# Minibinder edits against a Planctomycetota carboxypeptidase regulatory-like domain-containing protein

Target sequence: MHKYCSLLLVAAMLLISGCGEAPNRKATFPVKGKITVDGQAPGSAIRIECVPVAGLDAKDPTVSGTECDPEGNFQISTYQQGDGVPPGDYVLTFTWQEFNLMSRQYTGKDKLNGRYADPQSPTAQKISVKAGEPTDLGVVALTTK

Starting binder: SLEFVIDLFKQNFNPDHSEFRIQLLFRYINQYAKSLSPEERRRLKRYVRRRASRYADKYLKIQ

A model of the two together, with the target as the first chain:
Amino acid sequence: MHKYCSLLLVAAMLLISGCGEAPNRKATFPVKGKITVDGQAPGSAIRIECVPVAGLDAKDPTVSGTECDPEGNFQISTYQQGDGVPPGDYVLTFTWQEFNLMSRQYTGKDKLNGRYADPQSPTAQKISVKAGEPTDLGVVALTTK
Amino acid sequence: SLEFVIDLFKQNFNPDHSEFRIQLLFRYINQYAKSLSPEERRRLKRYVRRRASRYADKYLKIQ
């Protein structure tokens, strides 16, 4: 019965046509926190970047970062929303663009005055992401002064 | 190398990411592209524009 061999081949071909599912993604693990600025919710998005201490991975480079919500809550994303960060050591940077009421646009100036934008700062917040463990940073208290 | 910058784009580009997350990827691409030759920059620009033209027009800053 040669017809069943053809049907099996077609079915097998359909099963392997998953070009949207890349198998080479690194495992990621949750990283979350809540930002306050001068003890209060920020009320608008603060941008968070994870800067790898060792630099980008030469084989599987990844870029991790997110925005907080108005209450300051954030979950870091790498490949898709909220999926976390690959294992490694990172420095967090925070950037908060000022909103210009006259132009109704962000002016590009950081309301944090660059205090948290330099990953080389000796006081920059460092995190260590470990495989199999979520990371909850708790309250991340930033100041404008 | 050109191969590294292409891999950086390929592994990290997701059109369903937020605008900031996509912008962040392009900041790294622009930084690493500075070390490429003019021929390599043209090839990178062509590769990225073919796959993400709207974002390349907005965020890719190479000659």
């Amino acid at each position: 019965m040669h017809k069943y061999c053809s049907l099996l081949l077609v079915a097998a071909m359909l099963l392997i046509s998953g070009c949207g599912e890349a198998p080479n993604r690194k495992a990621t693990f949750p990283v979350k926190g809540k930002i306050t600025v001068d003890g209060q919710a920020p009320g608008s998005a603060i941008r968070i970047e994870c800067v790898p201490v060792a630099g980008l991975d030469a084989k599987d480079p990844t870029v991790s970062g997110t925005e907080c919500d108005p209450e300051g809550n954030f979950q870091i994303s790498t490949y898709q929303q909220g999926d976390g960060v690959p294992p490694g050591d990172y420095v967090l940077t925070f950037t908060w663009q000022e909103f210009n009421l006259m132009s109704r646009q962000y002016t590009g100036k950081d309301k944090l005055n660059g205090r948290y934008a330099d990953p080389q700062s000796p006081t920059a917040q460092k995190i260590s992401v470990k495989a199999g463990e979520p990371t909850d940073l708790g309250v991340v208290a930033l100041t404008t002064k | 190398s050109l191969e590294f910058v292409i891999d950086l784009f390929k592994q990290n580009f997701n059109p369903d990411h937020s605008e900031f997350r996509i912008q962040l990827l392009f900041r790294y691409i622009n930084q690493y592209a500075k070390s490429l030759s003019p021929e390599e920059r043209r090839r990178l620009k062509r590769y990225v524009r073919r796959r993400a033209s709207r974002y390349a027009d907005k965020y890719l800053k190479i000659q």

All structures and binding outcomes here are computer predictions, not measurements.

## Mutant 1: Y32W

Y32, in binder helix 2, lay against target L56. Compared with the reference (the best design so far, initially the starting binder), Y32W was predicted to bind about equally well and was not kept. Tryptophan also met L56, so the larger ring apparently added little.

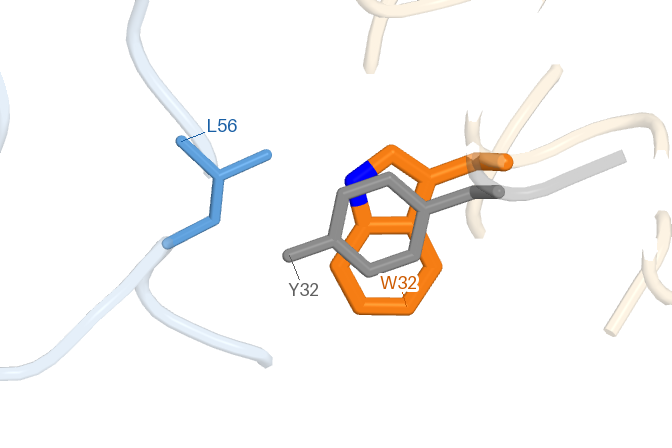
Y32W beside target L56, with the old side chain gray, the new one orange and target residues blue. Only one of the repeated predictions is pictured each time, with dashes for its possible hydrogen bonds; the text follows the consensus of the predictions, so the two can differ.

## Mutant 2: Y28D/Y32K

Binder Y28, also in helix 2, hydrogen-bonded to target E49 and touched L56 and V63, while Y32 touched L56. Given Y28D/Y32K, the model expected diminished binding. Both replacements only grazed the target, and binder L8 lost L56. Charged side chains probably covered this hydrophobic patch poorly.

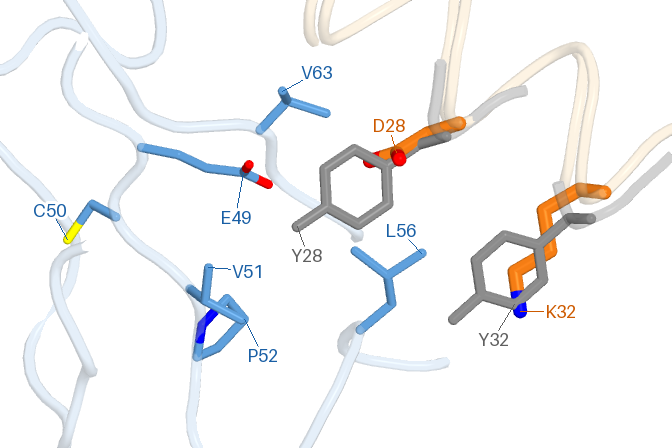
Y28D/Y32K with target E49, L56 and V63.

## Mutant 3: Y28M

This edit changed only Y28, the partner of target E49, L56 and V63. The variant's predicted affinity sank below the reference. Methionine kept just L56, suggesting that tyrosine's combination of a broad ring and a hydrogen-bonding hydroxyl mattered.

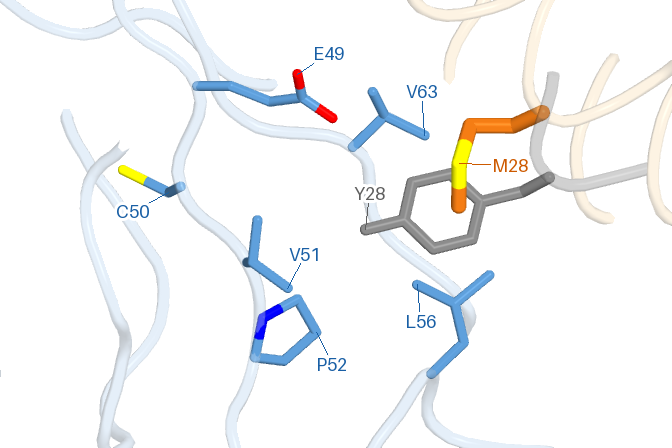
Y28M with target E49, L56 and V63.

## Mutant 4: L8M

L8, in binder helix 1, nestled against target L56 and P61. L8M was modelled as a weaker binder than the reference. Methionine retained P61 but lost L56, so leucine's branched tip probably fitted between them better.

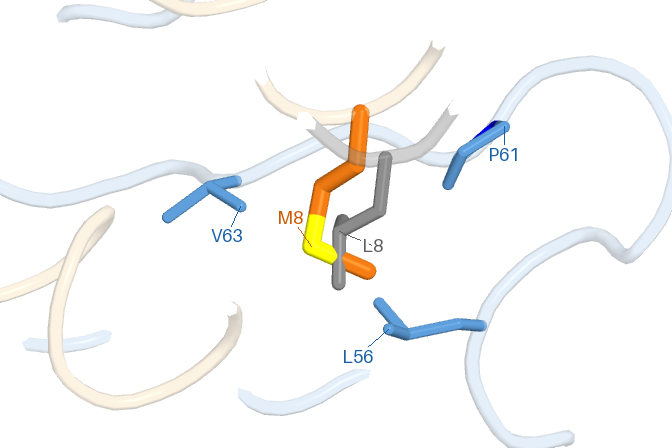
L8M with target L56, P61 and V63.

## Mutant 5: L25T

L25, in binder helix 2, only brushed target V63. With L25T, the model expected improved binding, and this became the reference.

Threonine made equally little contact, so its own interactions did not explain the gain. Elsewhere, binder D16's backbone hydrogen-bonded to target Q81, binder R21 bonded to the target S77 backbone, and binder Y28 packed against E49. The helix may have settled differently.

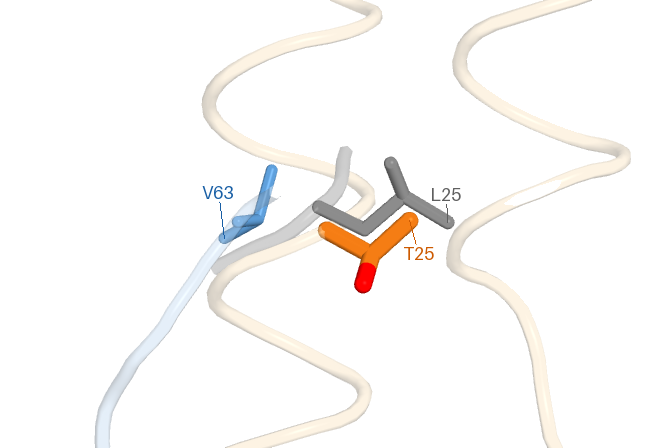
L25T beside target V63.

## Mutant 6: L24K/Y59W

Binder L24, in helix 2, rested on target E49 and V63, and Y59, in helix 4, on Q105. Predicted affinity for L24K/Y59W fell far below the reference. No reliable bound arrangement emerged. A charge in the middle of the interface may have been disruptive, but the tryptophan could also have contributed.

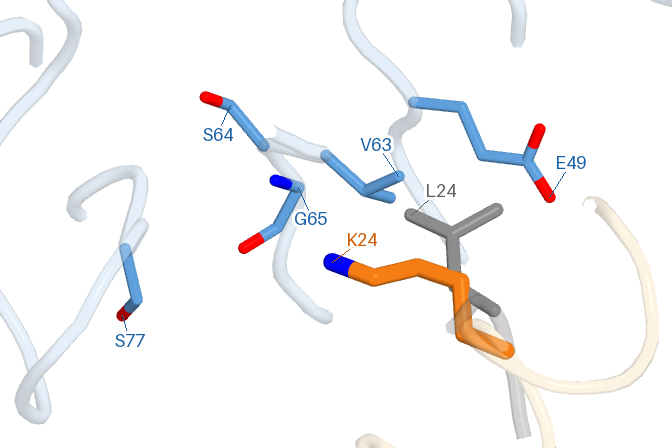
L24K with target E49, V63 and S64.

## Mutant 7: D7R/R21M

Binder D7, in helix 1, had little contact with target P61. R21, in helix 2, hydrogen-bonded to the backbone of target V63, S77 and T78 and touched V63 and G65. D7R/R21M was predicted to be a stronger binder and became the reference, retaining L25T.

R7 bonded to the target A58 backbone and lay on P61, while M21 packed along V63, S64 and G65. Binder Q11 gained a hydrogen bond to target D60 and F20 a contact with I48, although binder D16 and S18 lost their bonds. Arginine's reach, methionine's nonpolar fit or both may have helped.

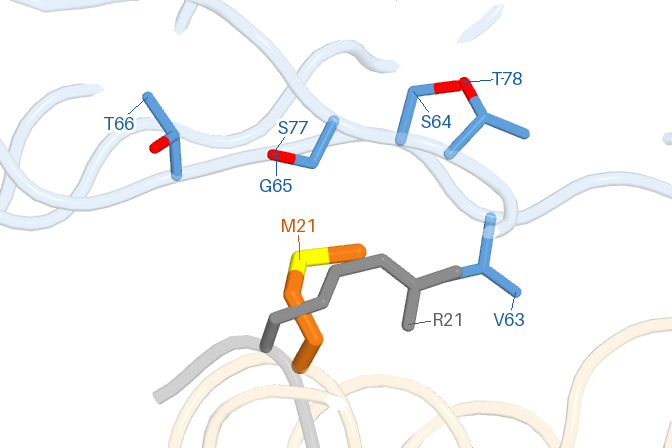
R21M with target V63, S64, G65, S77 and T78.

## Mutant 8: N12T/Y28M

Binder N12, in helix 1, hydrogen-bonded to the backbone of target P61 and V63 and touched T62 and V63. Y28 engaged E49, L56 and V63. Given N12T/Y28M, the model expected poorer binding. T12 kept the packing without the bonds, and M28 touched only V63. Y28M had already been unfavorable alone, so any cost from N12T remained uncertain.

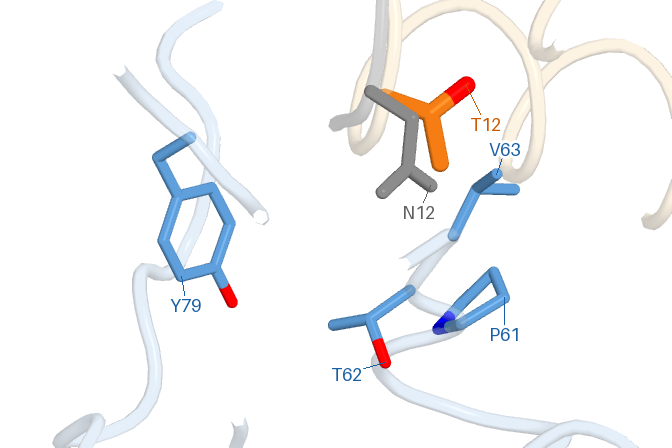
N12T with target P61, T62 and V63.

## Mutant 9: Y32F

Binder Y32 still rested on target L56. The Y32F variant's computed affinity stayed about level, and the reference was retained. Phenylalanine preserved the contact, suggesting that the hydroxyl was dispensable here.

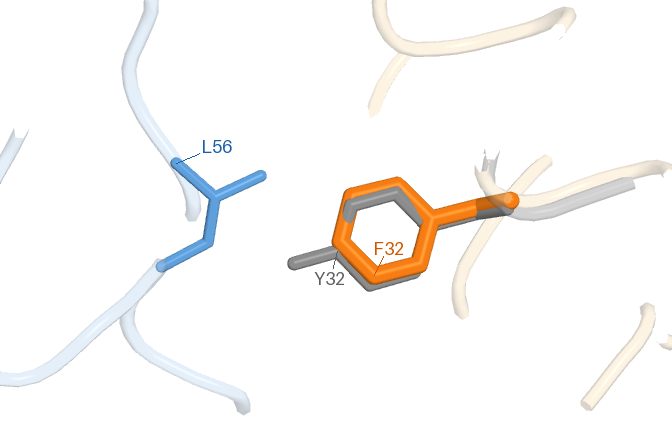
Y32F beside target L56.

## Mutant 10: F20Q/Y28R

F20, in binder helix 2, covered target strand residues R47, I48, T66 and E67, while Y28 engaged E49, L56 and V63. F20Q/Y28R was modelled as a much weaker binder.

Q20 hydrogen-bonded to R47 but lost I48 and T66. R28 formed a salt bridge with E49, while binder R27 lost its own and sat near the like-charged target R47. The new polar contacts apparently could not replace two aromatic rings.

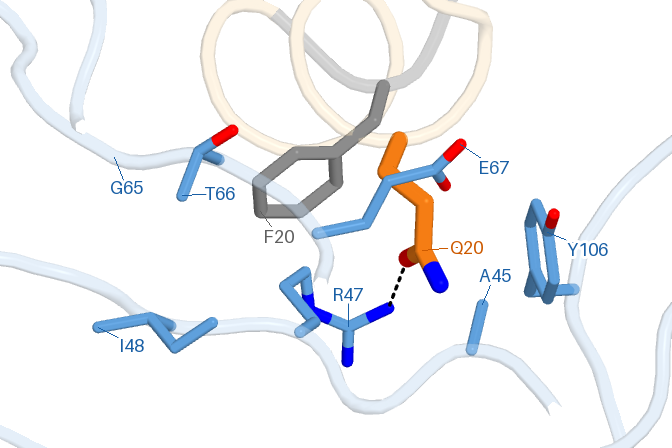
F20Q with target R47, I48, T66, E67 and Y106.

## Mutant 11: L8V

Binder L8 spanned target L56 and P61. With L8V, the model expected reduced binding. The shorter valine touched only P61. As with methionine, losing L56 was the likely cost, so hydrophobicity alone seemed insufficient.

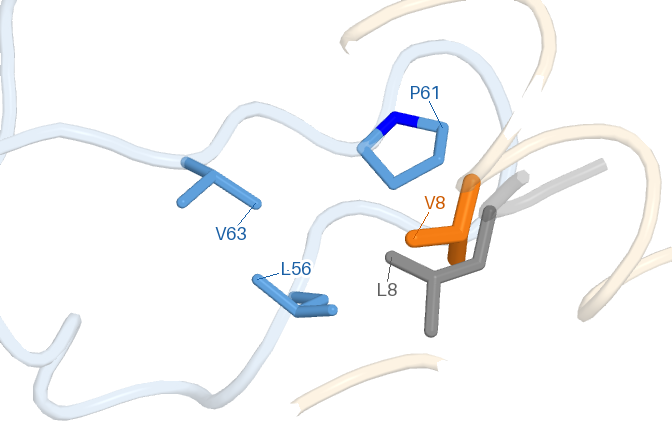
L8V with target L56, P61 and V63.

## Mutant 12: F20Q/L24A

Binder F20 lay across target R47, I48, T66 and E67, and L24, one turn along, touched E49 and V63. Predicted affinity for F20Q/L24A dropped far below the reference. Q20 lost I48, A24 scarcely reached V63, and binder R27 again approached target R47. Together the edits probably stripped too much nonpolar surface from the center.

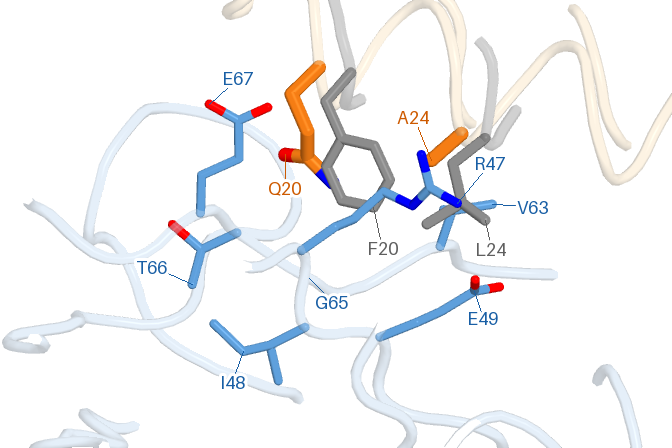
F20Q/L24A with target R47, I48, E49, V63, T66 and E67.

## Mutant 13: N14Y

N14, in the loop after binder helix 1, hydrogen-bonded to the target Y79 backbone. N14Y was predicted to be a weaker binder. Tyrosine leaned on target R25 and Y79 without that bond, and the added packing apparently did not compensate.

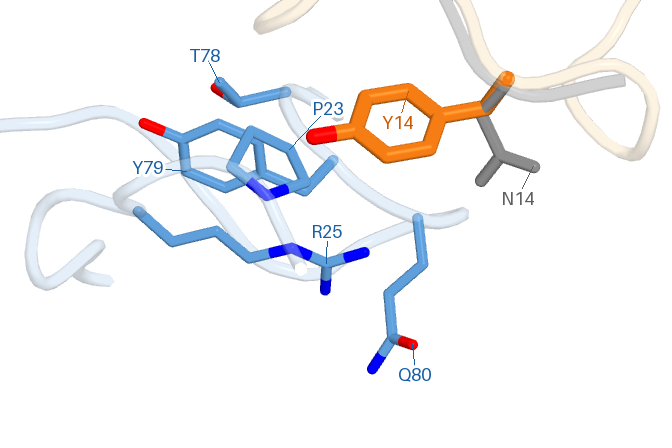
N14Y with target R25 and Y79.

## Mutant 14: Q11Y/F20I

Binder Q11, in helix 1, hydrogen-bonded to target D60, and F20 covered R47, I48, T66 and E67. Given Q11Y/F20I, the model expected diminished binding. Y11 touched target P23, N24, D60 and P61 but lacked the bond. I20 reached Y106 but lost I48 and T66. Losing the flat ring was a plausible cause, though neither edit was tried alone.

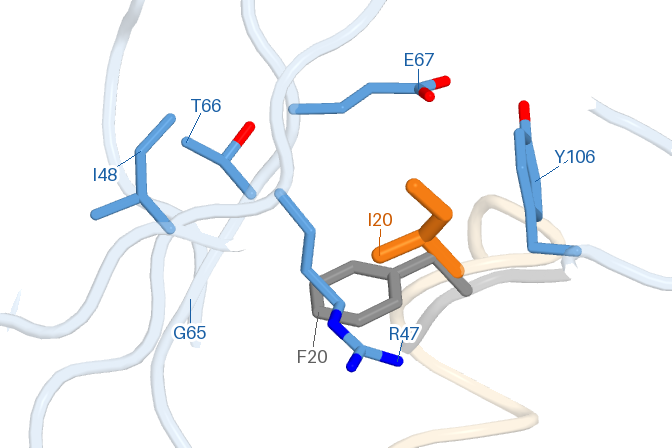
F20I with target R47, I48, T66, E67 and Y106.

## Mutant 15: R43E

R43, in binder helix 3, had no consistent contact with the target. The R43E variant's predicted affinity roughly matched the reference, which stayed. Glutamate made no lasting contact either, probably why the charge reversal mattered so little.

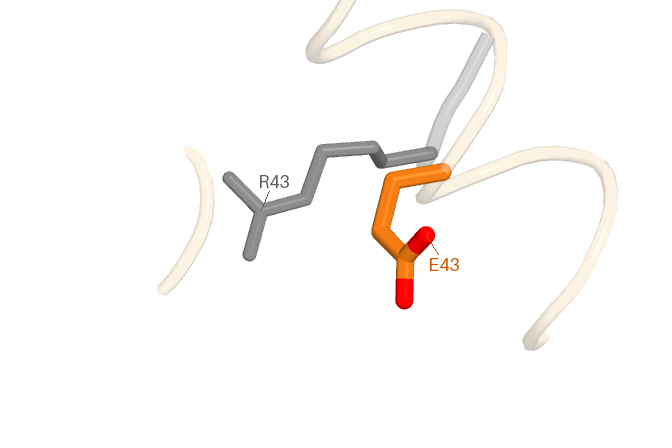
R43E, with no target residue close enough to draw.

## Mutant 16: Q11D/R27N

Binder Q11 bonded to target D60, and R27, in helix 2, formed a salt bridge with E49. Q11D/R27N was modelled as an about equally effective binder and was not kept.

D11 touched target P23 and N24 and bonded to the N24 backbone, but sat near the like-charged D60. N27 left the interface, and binder R7 lost its bond to A58. The lost interactions were perhaps minor, or offset by the new ones.

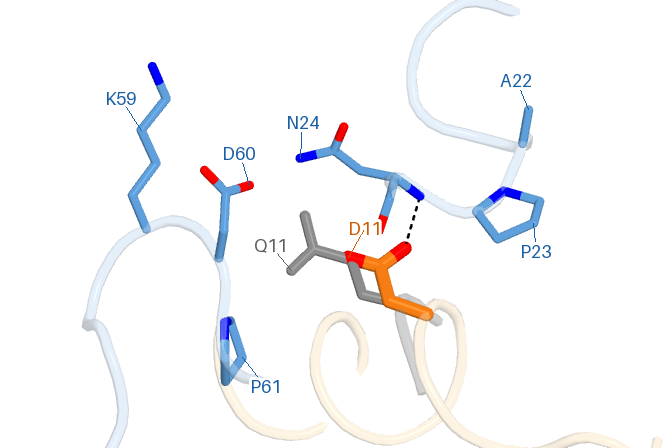
Q11D with target P23, N24 and D60.

## Mutant 17: N14V/H17A

In the binder loop, N14 bonded to the target Y79 backbone, while H17 bonded to the T78 backbone and touched Y79 and Q80. With N14V/H17A, the model expected greatly diminished binding. V14 merely rested on Y79 and A17 lost contact. Neither side chain can hydrogen-bond, which probably left the loop unanchored.

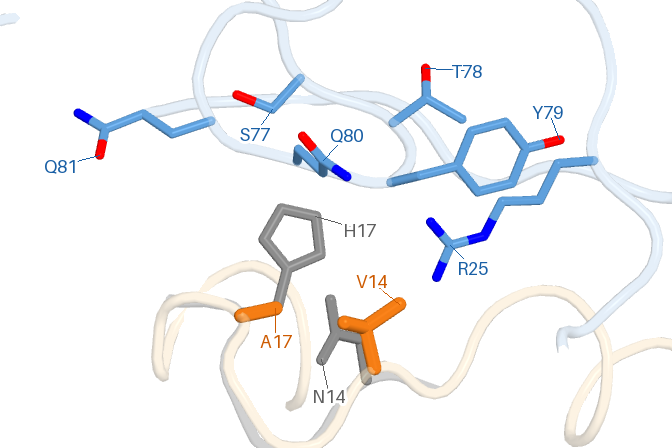
N14V/H17A with target T78, Y79 and Q80.

## Mutant 18: Y59L

Binder Y59 by now made only glancing contact with target Q105. Computed affinity for Y59L stayed about level, leaving the reference unchanged. Leucine had no stable contact, so this ring probably contributed little.

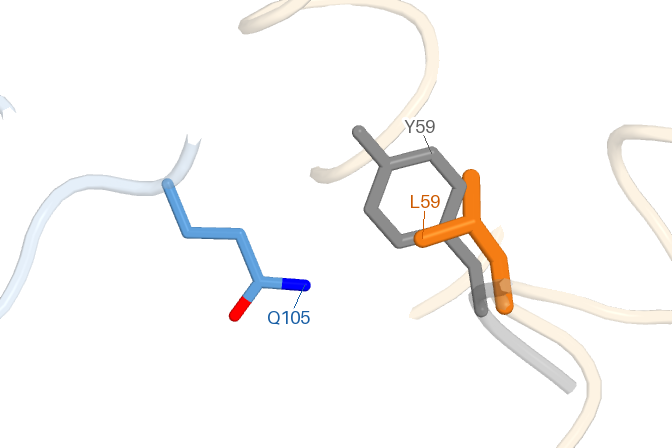
Y59L beside target Q105.

## Mutant 19: H17Y/L24Q

Binder H17 engaged target T78, Y79 and Q80, and L24 rested on E49 and V63. H17Y/L24Q was predicted to be a far weaker binder.

Y17 bonded to the Y79 backbone but lost T78 and Q80, and Q24 kept only V63. Binder F20 lost I48, and M21 shifted from V63 and S64 to S77. Either edit may have unseated helix 2.

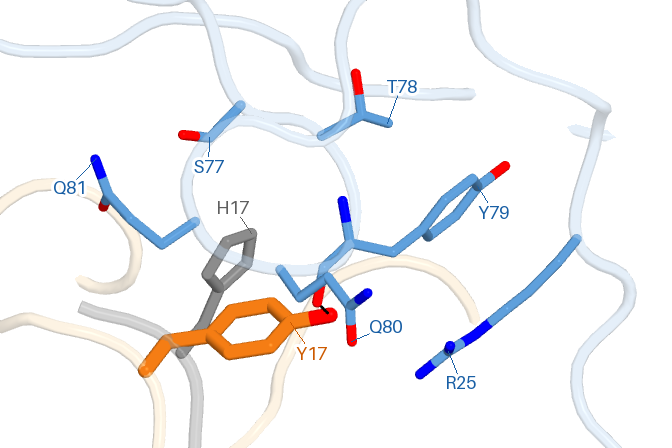
H17Y with target T78, Y79 and Q80.

## The best design

Mutant 7, carrying D7R/R21M/L25T, was the best overall. It was predicted to bind far better than the starting binder, with a confidently modelled interface.

Final binder: SLEFVIRLFKQNFNPDHSEFMIQLTFRYINQYAKSLSPEERRRLKRYVRRRASRYADKYLKIQ

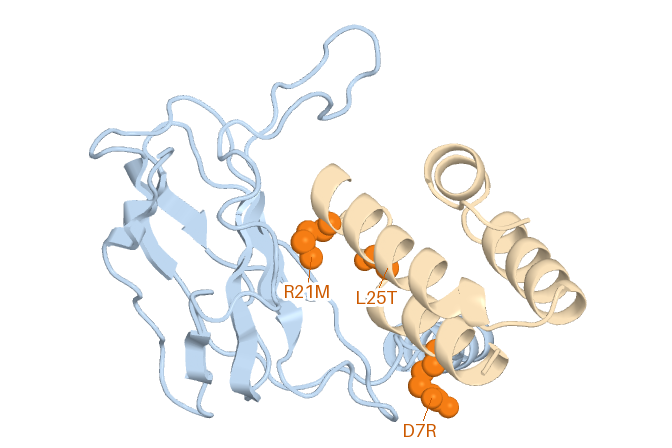
The final complex, with the target pale blue, the binder pale orange and the side chains changed from the start as orange spheres.

## What the target wants

The predictions favored shape-matched hydrophobic cover for target L56, P61 and V63. Single edits supported leucine at binder position 8 and tyrosine at 28, whose hydroxyl also reached target E49. Binder F4 stayed on this patch but was never varied, and position 32 accepted all three aromatic residues tried.

Against the target strands, the predictions favored phenylalanine at binder position 20 and leucine at 24, although these were only changed in pairs. The improved design had a small threonine at 25, plus arginine at 7 and methionine at 21, whose benefits were not separated.

The target's loops appeared to want compact hydrogen-bond partners for their backbone: binder N14 and, on evidence from paired edits, H17 and perhaps N12. Binder positions 43 and 59 looked tolerant, as did 11 and 27 in one combination.

The predictions argued against trading the central rings and leucines for charged, polar or smaller residues, and against giving up the binder loop's hydrogen bonds for packing alone.